# Reading a nanobody interface on a Daldinia phosphopantetheinyl transferase domain, swap by swap

Target, a 4'-phosphopantetheinyl transferase domain-containing protein from Daldinia (possibly one domain of it): MTPLRKFPFSFGVGTDICRIPRIYKFLTKDRGVKFVRRVLTQEEINAVRASSRVLEPVFIESSKPSNVNDEKEDPAILDAARFMAGRWAAKEAVIKACNIYRVTFHDIIITYEHQLAKSLRSKGSPSHPIADQNPSSSDSQEIEKPRQTSPPVAIIKGHGAEDMYGRLSISHDGDYAVATCVTFWGEPGS
Starting binder, a 121-residue nanobody: QVQLQESGGGLVQAGGSLRLSCTYSGQISFNMAVGWFRQAPGKERETVATILVFFGATQYADAVKGRFTISRDNAKDTVYLEMNSLKPEDTAVYYCASLVANVGTVKVKNWGQGTQVTVSS

Predicted complex (target, then binder):
């Protein structure tokens, strides 16, 4: 077998596709909270719950038996499954893009520019809340909905080395979530 | 490690304008920010403005909103603080600092040496 050459460019690529119904079963089958904590770091969970209600049906304890016997999917849990399938696919894409290193789901934080910016605002415990900096939603209806977020990015823990970074694109269609990751490797020592 | 060098401080009359520059070098990341901080005599160092150098998102202290503008020139690895309508209470040593933002946390990684801004009446 001929040894493969090291890829000569300072980046890696990965992609993954994830079935939403599979994730739905994880969220309803056992303890959905345990599944979410397996996939997302606590920092990610905190950020998502601060900015969106998508995971609340999983965390706010639901009467799961009420939905199961009718073969009818719970719309709120389905929305959570759609979200989690995207995050699963994204983290798998990151792992594949970093194929020369062992990277786990909890080594990866998926975030957005606005979440990073919000962290800057809260440094030093600013006294004034940025409370509902999208208050127009209630007054301005849908037209004042939040601007499109920047594409997501990945921060990949370096474990004593420098952290790595990746750009992500996540998409959903039908029963699937798909993600693609491009990472930027600094050559070690170079 | 990101190294930072401030320049542009000086003496200016009240109502005047001044531009500070912070040139940085070293490894940068998506979640790096540069912040301007200031410390007046007898007071604690306070945040003035921050910018995510990769994304461009900015943040301002209430006391400077509308008067100060933080910006970046990634081709020159430089962050600027344009200070307009200066008041005597803006007199301070101004520091730039590199910050690493994560979800829910921010850490200061390195400080510049500081540059004096004095606003006379």
């Amino acid at each position: 077998m001929t040894p493969l050459r090291k890829f000569p460019f300072s980046f890696g690529v990965g992609t993954d596709i994830c079935r939403i119904p599979r994730i739905y079963k994880f969220l309803t089958k056992d303890r959905g909270v345990k599944f979410v904590r397996r996939v997302l770091t606590q920092e990610e969970i905190n950020a998502v719950r601060a900015s969106s209600r998508v995971l609340e049906p999983v965390f706010i304890e639901s009467s799961k038996p009420s939905n199961v016997n009718d073969e009818k999917e719970d719309p709120a849990i389905l929305d959570a499954a759609r979200f989690m399938a995207g995050r699963w696919a994204a983290k798998e894409a990151v792992i594949k893009a970093c194929n020369i290193y062992r990277v786990t789901f909890h080594d990866i934080i998926i975030t957005y520019e606005h979440q990073l910016a919000k962290s800057l605002r809260s440094k030093g415990s600013p006294s004034h809340p940025i409370a509902d900096q999208n208050p127009s939603s209630s007054d301005s209806q849908e037209i004042e909905k939040p601007r499109q977020t920047s594409p997501p990015v990945a921060i990949i823990k370096g474990h004593g080395a420098e952290d790595m970074y990746g750009r992500l694109s996540i998409s959903h269609d039908g029963d699937y979530a798909v993600a693609t990751c491009v990472t930027f490797w600094g050559e070690p020592g170079s | 490690q990101v190294q930072l060098q401030e320049s542009g401080g000086g003496l200016v009359q009240a109502g005047g304008s001044l531009r500070l520059s912070c040139t940085y070098s070293g490894q940068i990341s998506f979640n790096m920010a540069v912040g301007w901080f200031r410390q007046a005599p007898g007071k604690e160092r306070e945040t003035v403005a921050t910018i995510l150098v990769f994304f461009g998102a900015t943040q301002y202290a209430d006391a400077v909103k509308g008067r100060f503008t933080i910006s970046r020139d990634n081709a020159k690895d430089t962050v600027y603080l344009e200070m307009n309508s200066l008041k005597p209470e803006d007199t301070a040593v101004y520091y730039c600092a590199s910050l690493v933002a994560n979800v829910g946390t921010v850490k200061v990684k390195n400080w510049g040496q500081g540059t004096q801004v004095t606003v006379s009446s």

## The site

Enzymes of this family transfer the phosphopantetheine arm of coenzyme A onto carrier proteins. All of the structures and outcomes here are computed; a predicted change in binding is not a measured one. Binder residues are numbered straight along the chain, not by an antibody scheme.

The target surface mixes greasy and charged patches. Leu116, Ala117 and Leu120 lie on a helix, with Ile109, Val153 and Ile155 on nearby strands. Around them sit the acids Glu43, Glu113, Glu162 and Asp163 and the bases Arg121, Lys123 and Arg167. In the starting model, the binder's Leu52 and Ala101 rest against the helix leucines, Phe30 reaches Val153 and Tyr165, and the backbones of Asn102 and Gly104 hydrogen-bond to the target's Ser119.

## CDR2 and CDR3 over the leucine helix

The first variant pairs leucine 52 to asparagine, in CDR2, with glycine 104 to valine, in CDR3. Owing to these two swaps, the complex is predicted to weaken, so the starting design remains the current lead. Leu52 had been packing against the target's Leu116, Ala117 and Leu120, while Gly104 gave a backbone hydrogen bond to Ser119. The model can't place either new side chain with confidence. A polar asparagine probably suits that greasy patch poorly, but the two effects aren't separated.

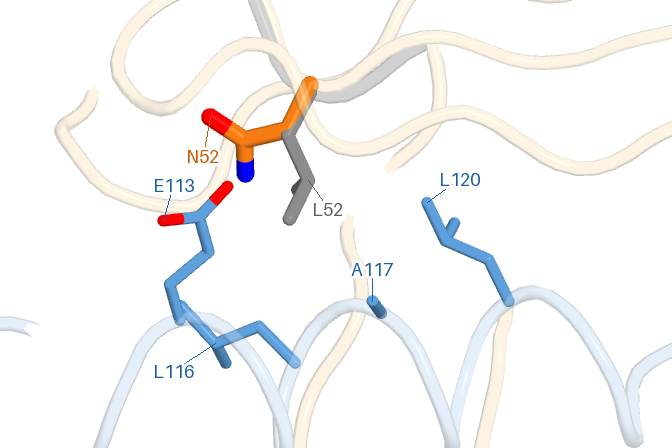
Close-up of leucine 52 to asparagine, laid onto the earlier design's pose, with the old side chain gray, the new one orange, and target residues Glu113, Leu116, Ala117 and Leu120 blue. Only one of the repeated predictions is pictured each time, with dashes for its possible hydrogen bonds; only those that persist from model to model count as bonds in the text.

Next is a single swap in CDR3, valine 103 to isoleucine. Binding affinity following it is predicted to be higher, and this variant becomes the current lead. Val103 touched the target's Glu43 and Ala47. Ile103 keeps Ala47, gives up Glu43 and reaches Ile109 and Thr111 on the strand. The likely reason is size: the longer aliphatic side chain covers more apolar surface.

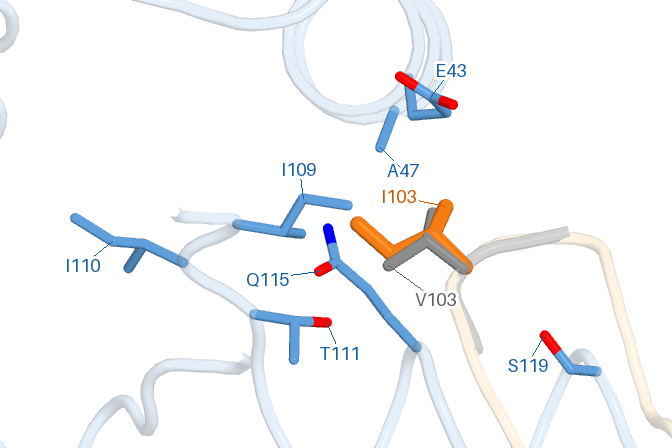
Close-up of valine 103 to isoleucine, with target residues Glu43, Ala47, Ile109, Ile110, Thr111, Gln115 and Ser119.

Positions 52 and 104 come up again, now as leucine 52 to phenylalanine with glycine 104 to lysine. In this binder, the pair is predicted to reduce binding by a large margin, and the Ile103 design stays the current lead. The same Leu52 packing and Gly104 backbone bond are at stake, and again neither replacement gets a trustworthy position. Phe52 is as greasy as leucine, so polarity can't be the whole story. Both new side chains are larger than the old ones, and bulk may be the problem.

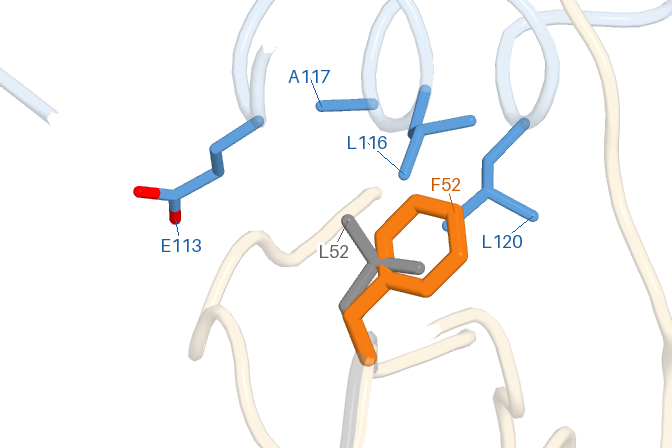
Close-up of leucine 52 to phenylalanine, laid onto the earlier design's pose, with target residues Glu113, Leu116, Ala117 and Leu120.

The next variant combines phenylalanine 55 to valine, in CDR2, with alanine 101 to valine, in CDR3. Against the running best, it is predicted to win on affinity, and it takes over as the current lead. Phe55 touched the target's Glu113 and Val153; Val55 keeps only Glu113. Val101 stays on Leu116, as Ala101 did, with a slightly larger apolar side chain. The whole pose shifts: Phe30 gains Glu113, while Ala33 loses Leu120. Credit can't be divided between the swaps.

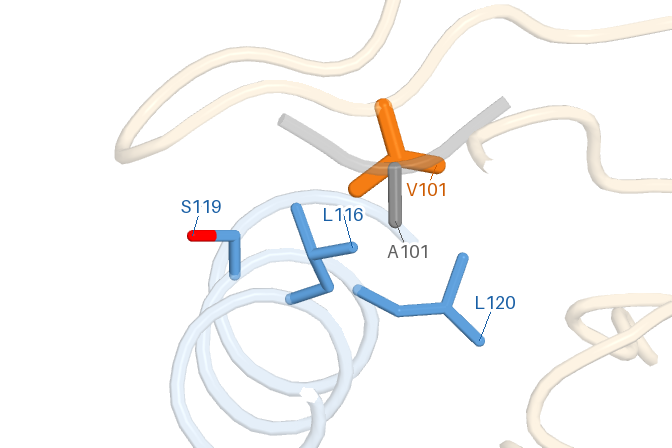
Close-up of alanine 101 to valine, with target residues Leu116, Ser119 and Leu120.

## The flanks of CDR3

Here threonine 50 to serine, in CDR2, joins valine 100 to arginine, in CDR3. With both introduced, the affinity of the binder for the target is predicted to rise, and the pair is carried forward. Val100 made little contact with the target's Asp163, whereas Arg100 forms a salt bridge with it. Ser50 now packs on Leu120, and the side chain of the binder's Thr47 hydrogen-bonds to the backbone of Gly124. Opposite charges meeting at Asp163 is the most readable gain, though Ser50 may contribute.

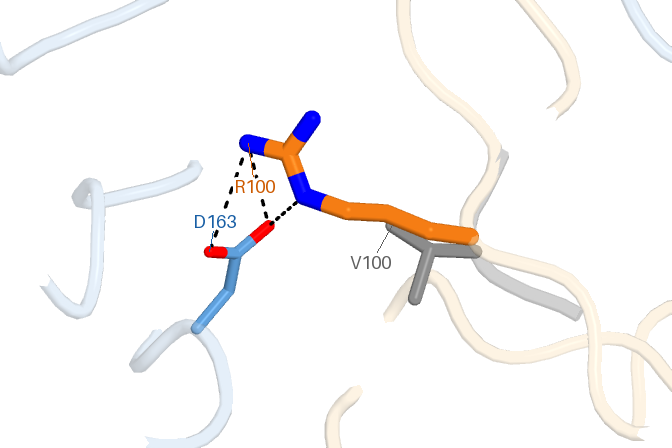
Close-up of valine 100 to arginine, with target residue Asp163.

Two more CDR3 swaps follow: isoleucine 103 to leucine and lysine 109 to glutamate. Owing to them, the complex is predicted to weaken greatly, and the current lead stands. Leu103 keeps every contact of Ile103 and adds the target's Gln115. Lys109, however, had a salt bridge with Glu162, and Glu109 finds no steady partner. Placing a negative charge near a negative residue is the likelier fault, though the pair was modelled together.

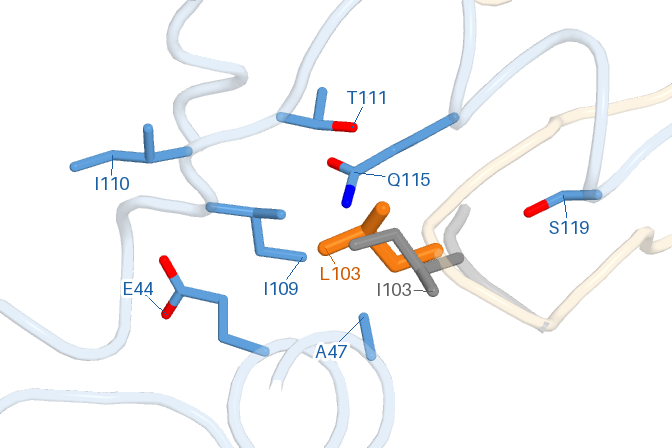
Close-up of isoleucine 103 to leucine, with target residues Glu44, Ala47, Ile109, Ile110, Thr111, Gln115 and Ser119.

## The middle of the paratope

This variant takes leucine 52 to proline and asparagine 102 to glycine. Binding affinity following the two swaps is predicted to be far lower, so nothing is carried forward. Leu52 was packed on the target's Leu116 and Leu120, and Asn102 gave a backbone hydrogen bond to Ser119. The model is unsure where either replacement sits, so the contacts can't say which swap hurts. Proline does offer a smaller apolar side chain than leucine.

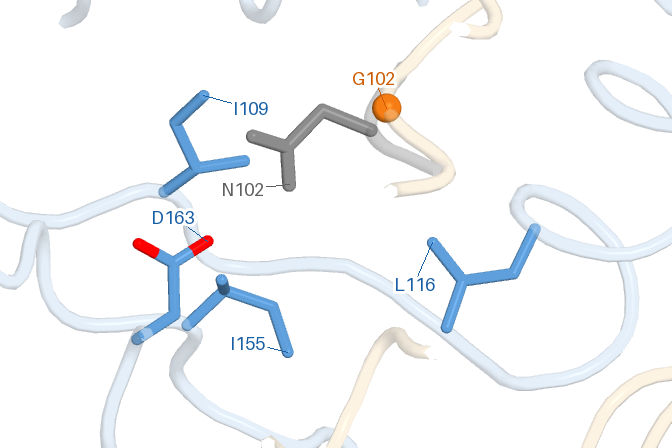
Close-up of asparagine 102 to glycine, laid onto the earlier design's pose, with target residues Ile109, Leu116, Ile155 and Asp163.

In CDR3, isoleucine 103 to histidine is tried with valine 106 to tyrosine. In this binder, the combination is predicted to cut binding sharply, and the current lead is unchanged. Ile103 had packed on the target's Glu43, Glu44, Ala47, Ile109 and Thr111, and Val106 on Lys123. Neither new ring is reliably placed. Histidine is more polar than isoleucine, which probably fits the Ala47 and Ile109 surface less well, but Tyr106 may share the blame.

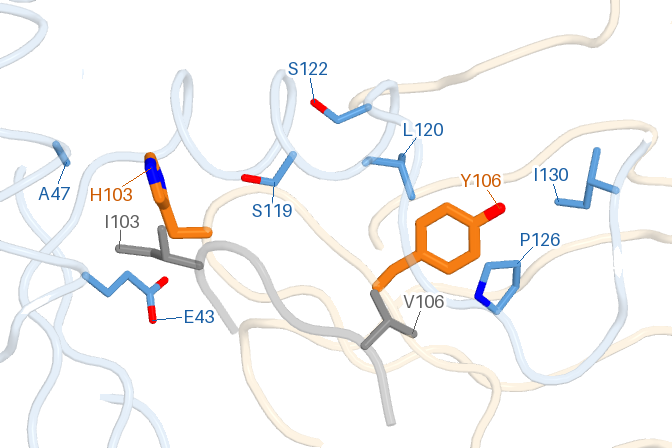
Close-up of isoleucine 103 to histidine and valine 106 to tyrosine, with target residues Glu43, Ala47, Ser119, Leu120, Ser122, Pro126 and Ile130.

Now valine 55 goes back to phenylalanine, alongside arginine 100 to leucine. Against the running best, this variant is predicted to lose on affinity, and the lead keeps Val55 and Arg100. Phe55 still packs on the target's Glu113, as Val55 did. Leu100 has no charge to offer Asp163, so that salt bridge disappears, which is a plausible cause. The pose also shifts, with Phe30 leaving Leu116, so the cost of Phe55 alone stays open.

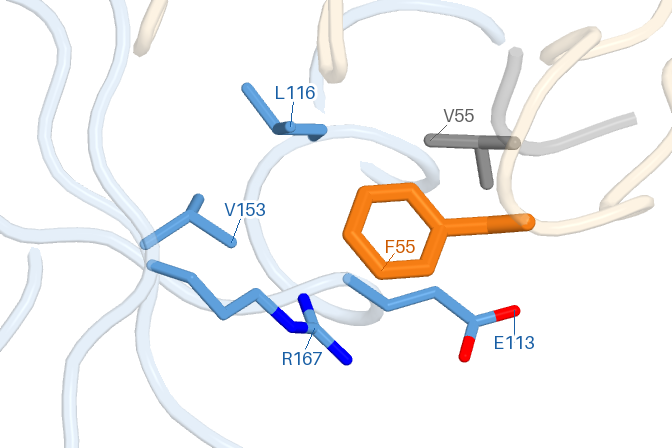
Close-up of valine 55 to phenylalanine, with target residues Glu113, Leu116, Val153 and Arg167.

## CDR1 and its CDR3 neighbours

Glutamine 27 to arginine, at the start of CDR1, comes with asparagine 102 to leucine in CDR3. With these introduced, the affinity of the binder for the target is predicted to rise by a large step, and the variant becomes the current lead. Arg27 makes only slight contact with the target's Glu162 and Met164, where Gln27 had packed on Glu162. Leu102 keeps the backbone hydrogen bond to Ser119 and adds packing on Ile109 and Ile155. Greasy meeting greasy is the likely gain, but Arg27 isn't tested apart from it.

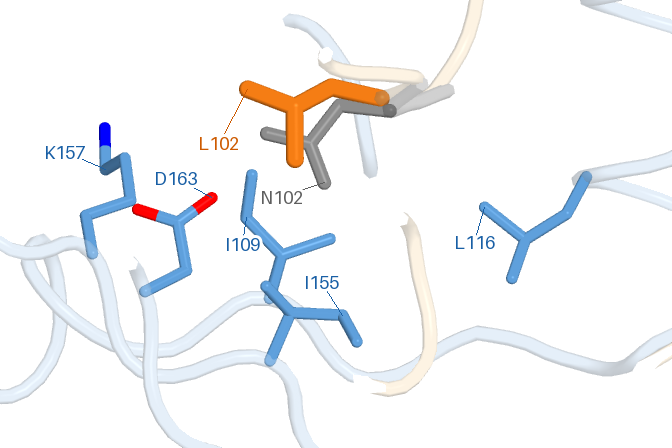
Close-up of asparagine 102 to leucine, with target residues Ile109, Leu116, Ile155, Lys157 and Asp163.

Arginine 27 to isoleucine is then paired with a second look at isoleucine 103 to leucine. Owing to these swaps, the complex is predicted to stay about as strong as before, and the current lead is kept. Ile27 still only grazes Glu162. Leu103 holds all of Ile103's contacts and adds the target's Gln115. The two aliphatic side chains are the same size, so leucine may be tolerated at 103, unless one swap masks the other.

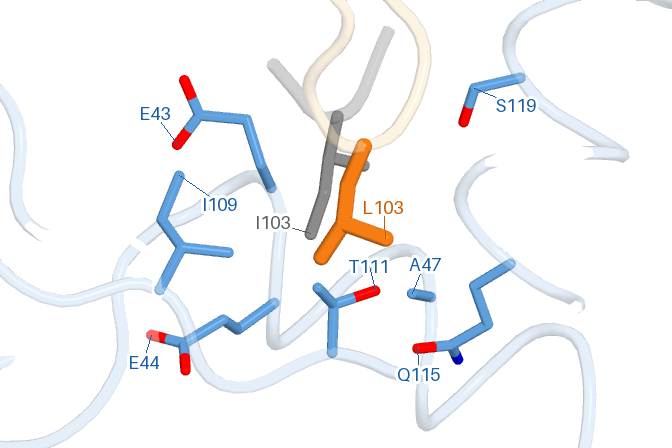
Close-up of isoleucine 103 to leucine, with target residues Glu43, Glu44, Ala47, Ile109, Thr111, Gln115 and Ser119.

The next pair is phenylalanine 30 to asparagine, in CDR1, and isoleucine 103 to valine. Binding affinity following them is predicted to be much lower, and the lead stays put. Phe30 had spanned the target's Glu113, Leu116, Val153, Ile155, Tyr165 and Arg167; Asn30 keeps only Tyr165. Val103 retains just Thr111. Both positions lose apolar bulk, which probably explains the drop, though not each one's share.

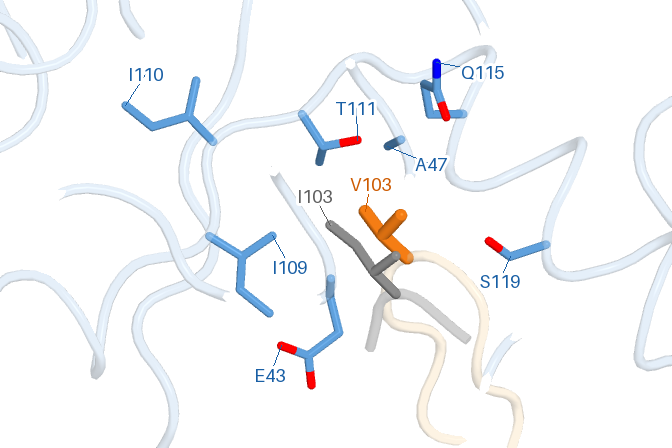
Close-up of isoleucine 103 to valine, with target residues Glu43, Ala47, Ile109, Ile110, Thr111, Gln115 and Ser119.

One CDR1 swap stands alone here: asparagine 31 to histidine. In this binder, it is predicted to reduce binding, and Asn31 stays. His31 keeps the packing on the target's Leu116 and Ile155 and the hydrogen bond to Asp163, and even adds packing on Asp163. The contacts don't explain the loss.

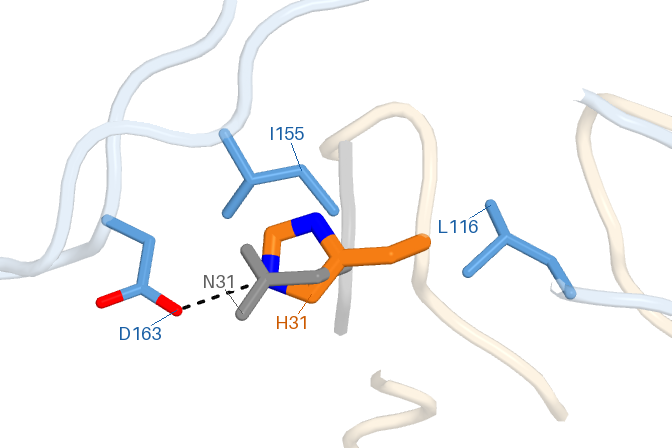
Close-up of asparagine 31 to histidine, with target residues Leu116, Ile155 and Asp163.

## The CDR3 rim and the far side of CDR2

Arginine 100 to glutamine and glycine 104 to histidine arrive together in CDR3. Against the running best, the variant is predicted to lose on affinity, leaving the current lead in place. Gln100 still hydrogen-bonds to the target's Asp163 but, being neutral, can't keep the salt bridge. The backbone at 104 now bonds to Glu43 instead of Ser119, a role Ile103's backbone picks up. The lost charge pairing is a reasonable suspect, with His104 another.

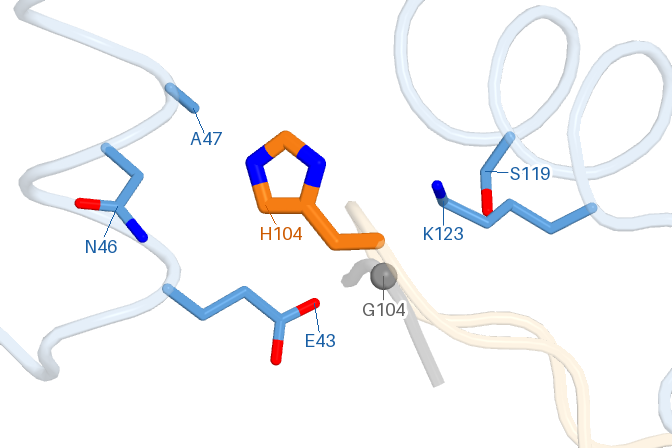
Close-up of glycine 104 to histidine, with target residues Glu43, Asn46, Ala47, Ser119 and Lys123.

In CDR2, serine 50 to isoleucine is combined with threonine 58 to tryptophan. With both introduced, the affinity of the binder for the target is predicted to fall, and neither is kept. Ile50 touches the target's Leu120 no more than Ser50 did. Thr58 had given a backbone hydrogen bond to Arg121; Trp58 packs on Glu142 instead, and the pose shifts. Losing that bond may matter, but the pair hides each swap's share.

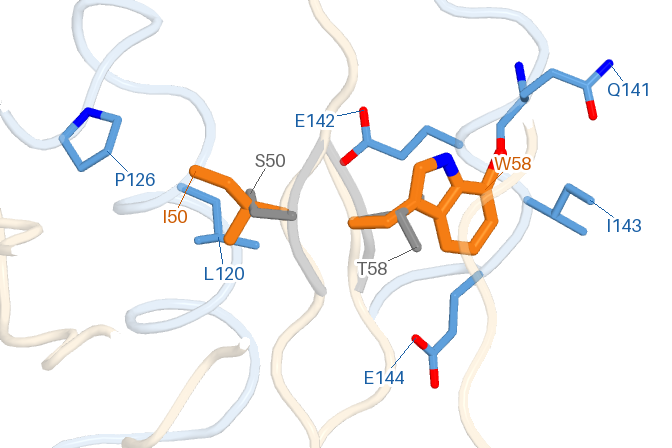
Close-up of threonine 58 to tryptophan and serine 50 to isoleucine, with the old binder laid onto the new pose and target residues Leu120, Pro126, Gln141, Glu142, Ile143 and Glu144.

## The best design and what this target wants

The best design is the one carrying Arg27, Ser50, Val55, Arg100, Val101, Leu102 and Ile103, and it is predicted to bind far better than the start.

Best binder: QVQLQESGGGLVQAGGSLRLSCTYSGRISFNMAVGWFRQAPGKERETVASILVFVGATQYADAVKGRFTISRDNAKDTVYLEMNSLKPEDTAVYYCASLRVLIGTVKVKNWGQGTQVTVSS

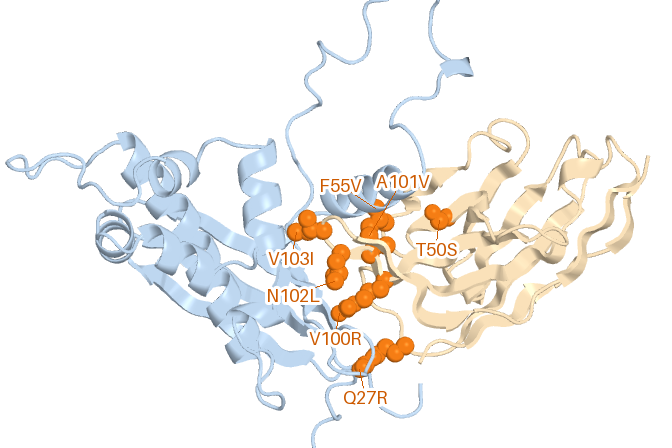
The whole final complex, with the target pale blue, the binder pale orange, and the side chains that differ from the start shown as orange spheres.

The predictions favor an apolar core with charges matched at its edge. At 103 they favor a branched aliphatic side chain: isoleucine beats valine when tested alone, leucine looks tolerable, and histidine appears only in a much weaker pair. Leucine at 102 suits the target's Ile109 and Ile155, though it arrived with Arg27. Phenylalanine at 30 covers the widest patch and is best left alone.

Leucine 52 looks worth keeping, since asparagine, phenylalanine and proline all sit in weaker variants. So does glycine 104, where valine, lysine and histidine fare no better. Each of those variants carried a second swap, so the case is suggestive rather than settled.

Around the edge, the target's acids call for positive partners: arginine at 100 for Asp163 and lysine at 109 for Glu162. Leucine or glutamine at 100, and glutamate at 109, all come with predicted losses. Asparagine 31 should stay, even though the contacts don't show why histidine is worse. Valine at 55 and 101 and serine at 50 belong to winning pairs, so their separate worth is unknown.

What to avoid, then, is polarity in the greasy center, extra bulk at 104, and negative charge facing Glu162.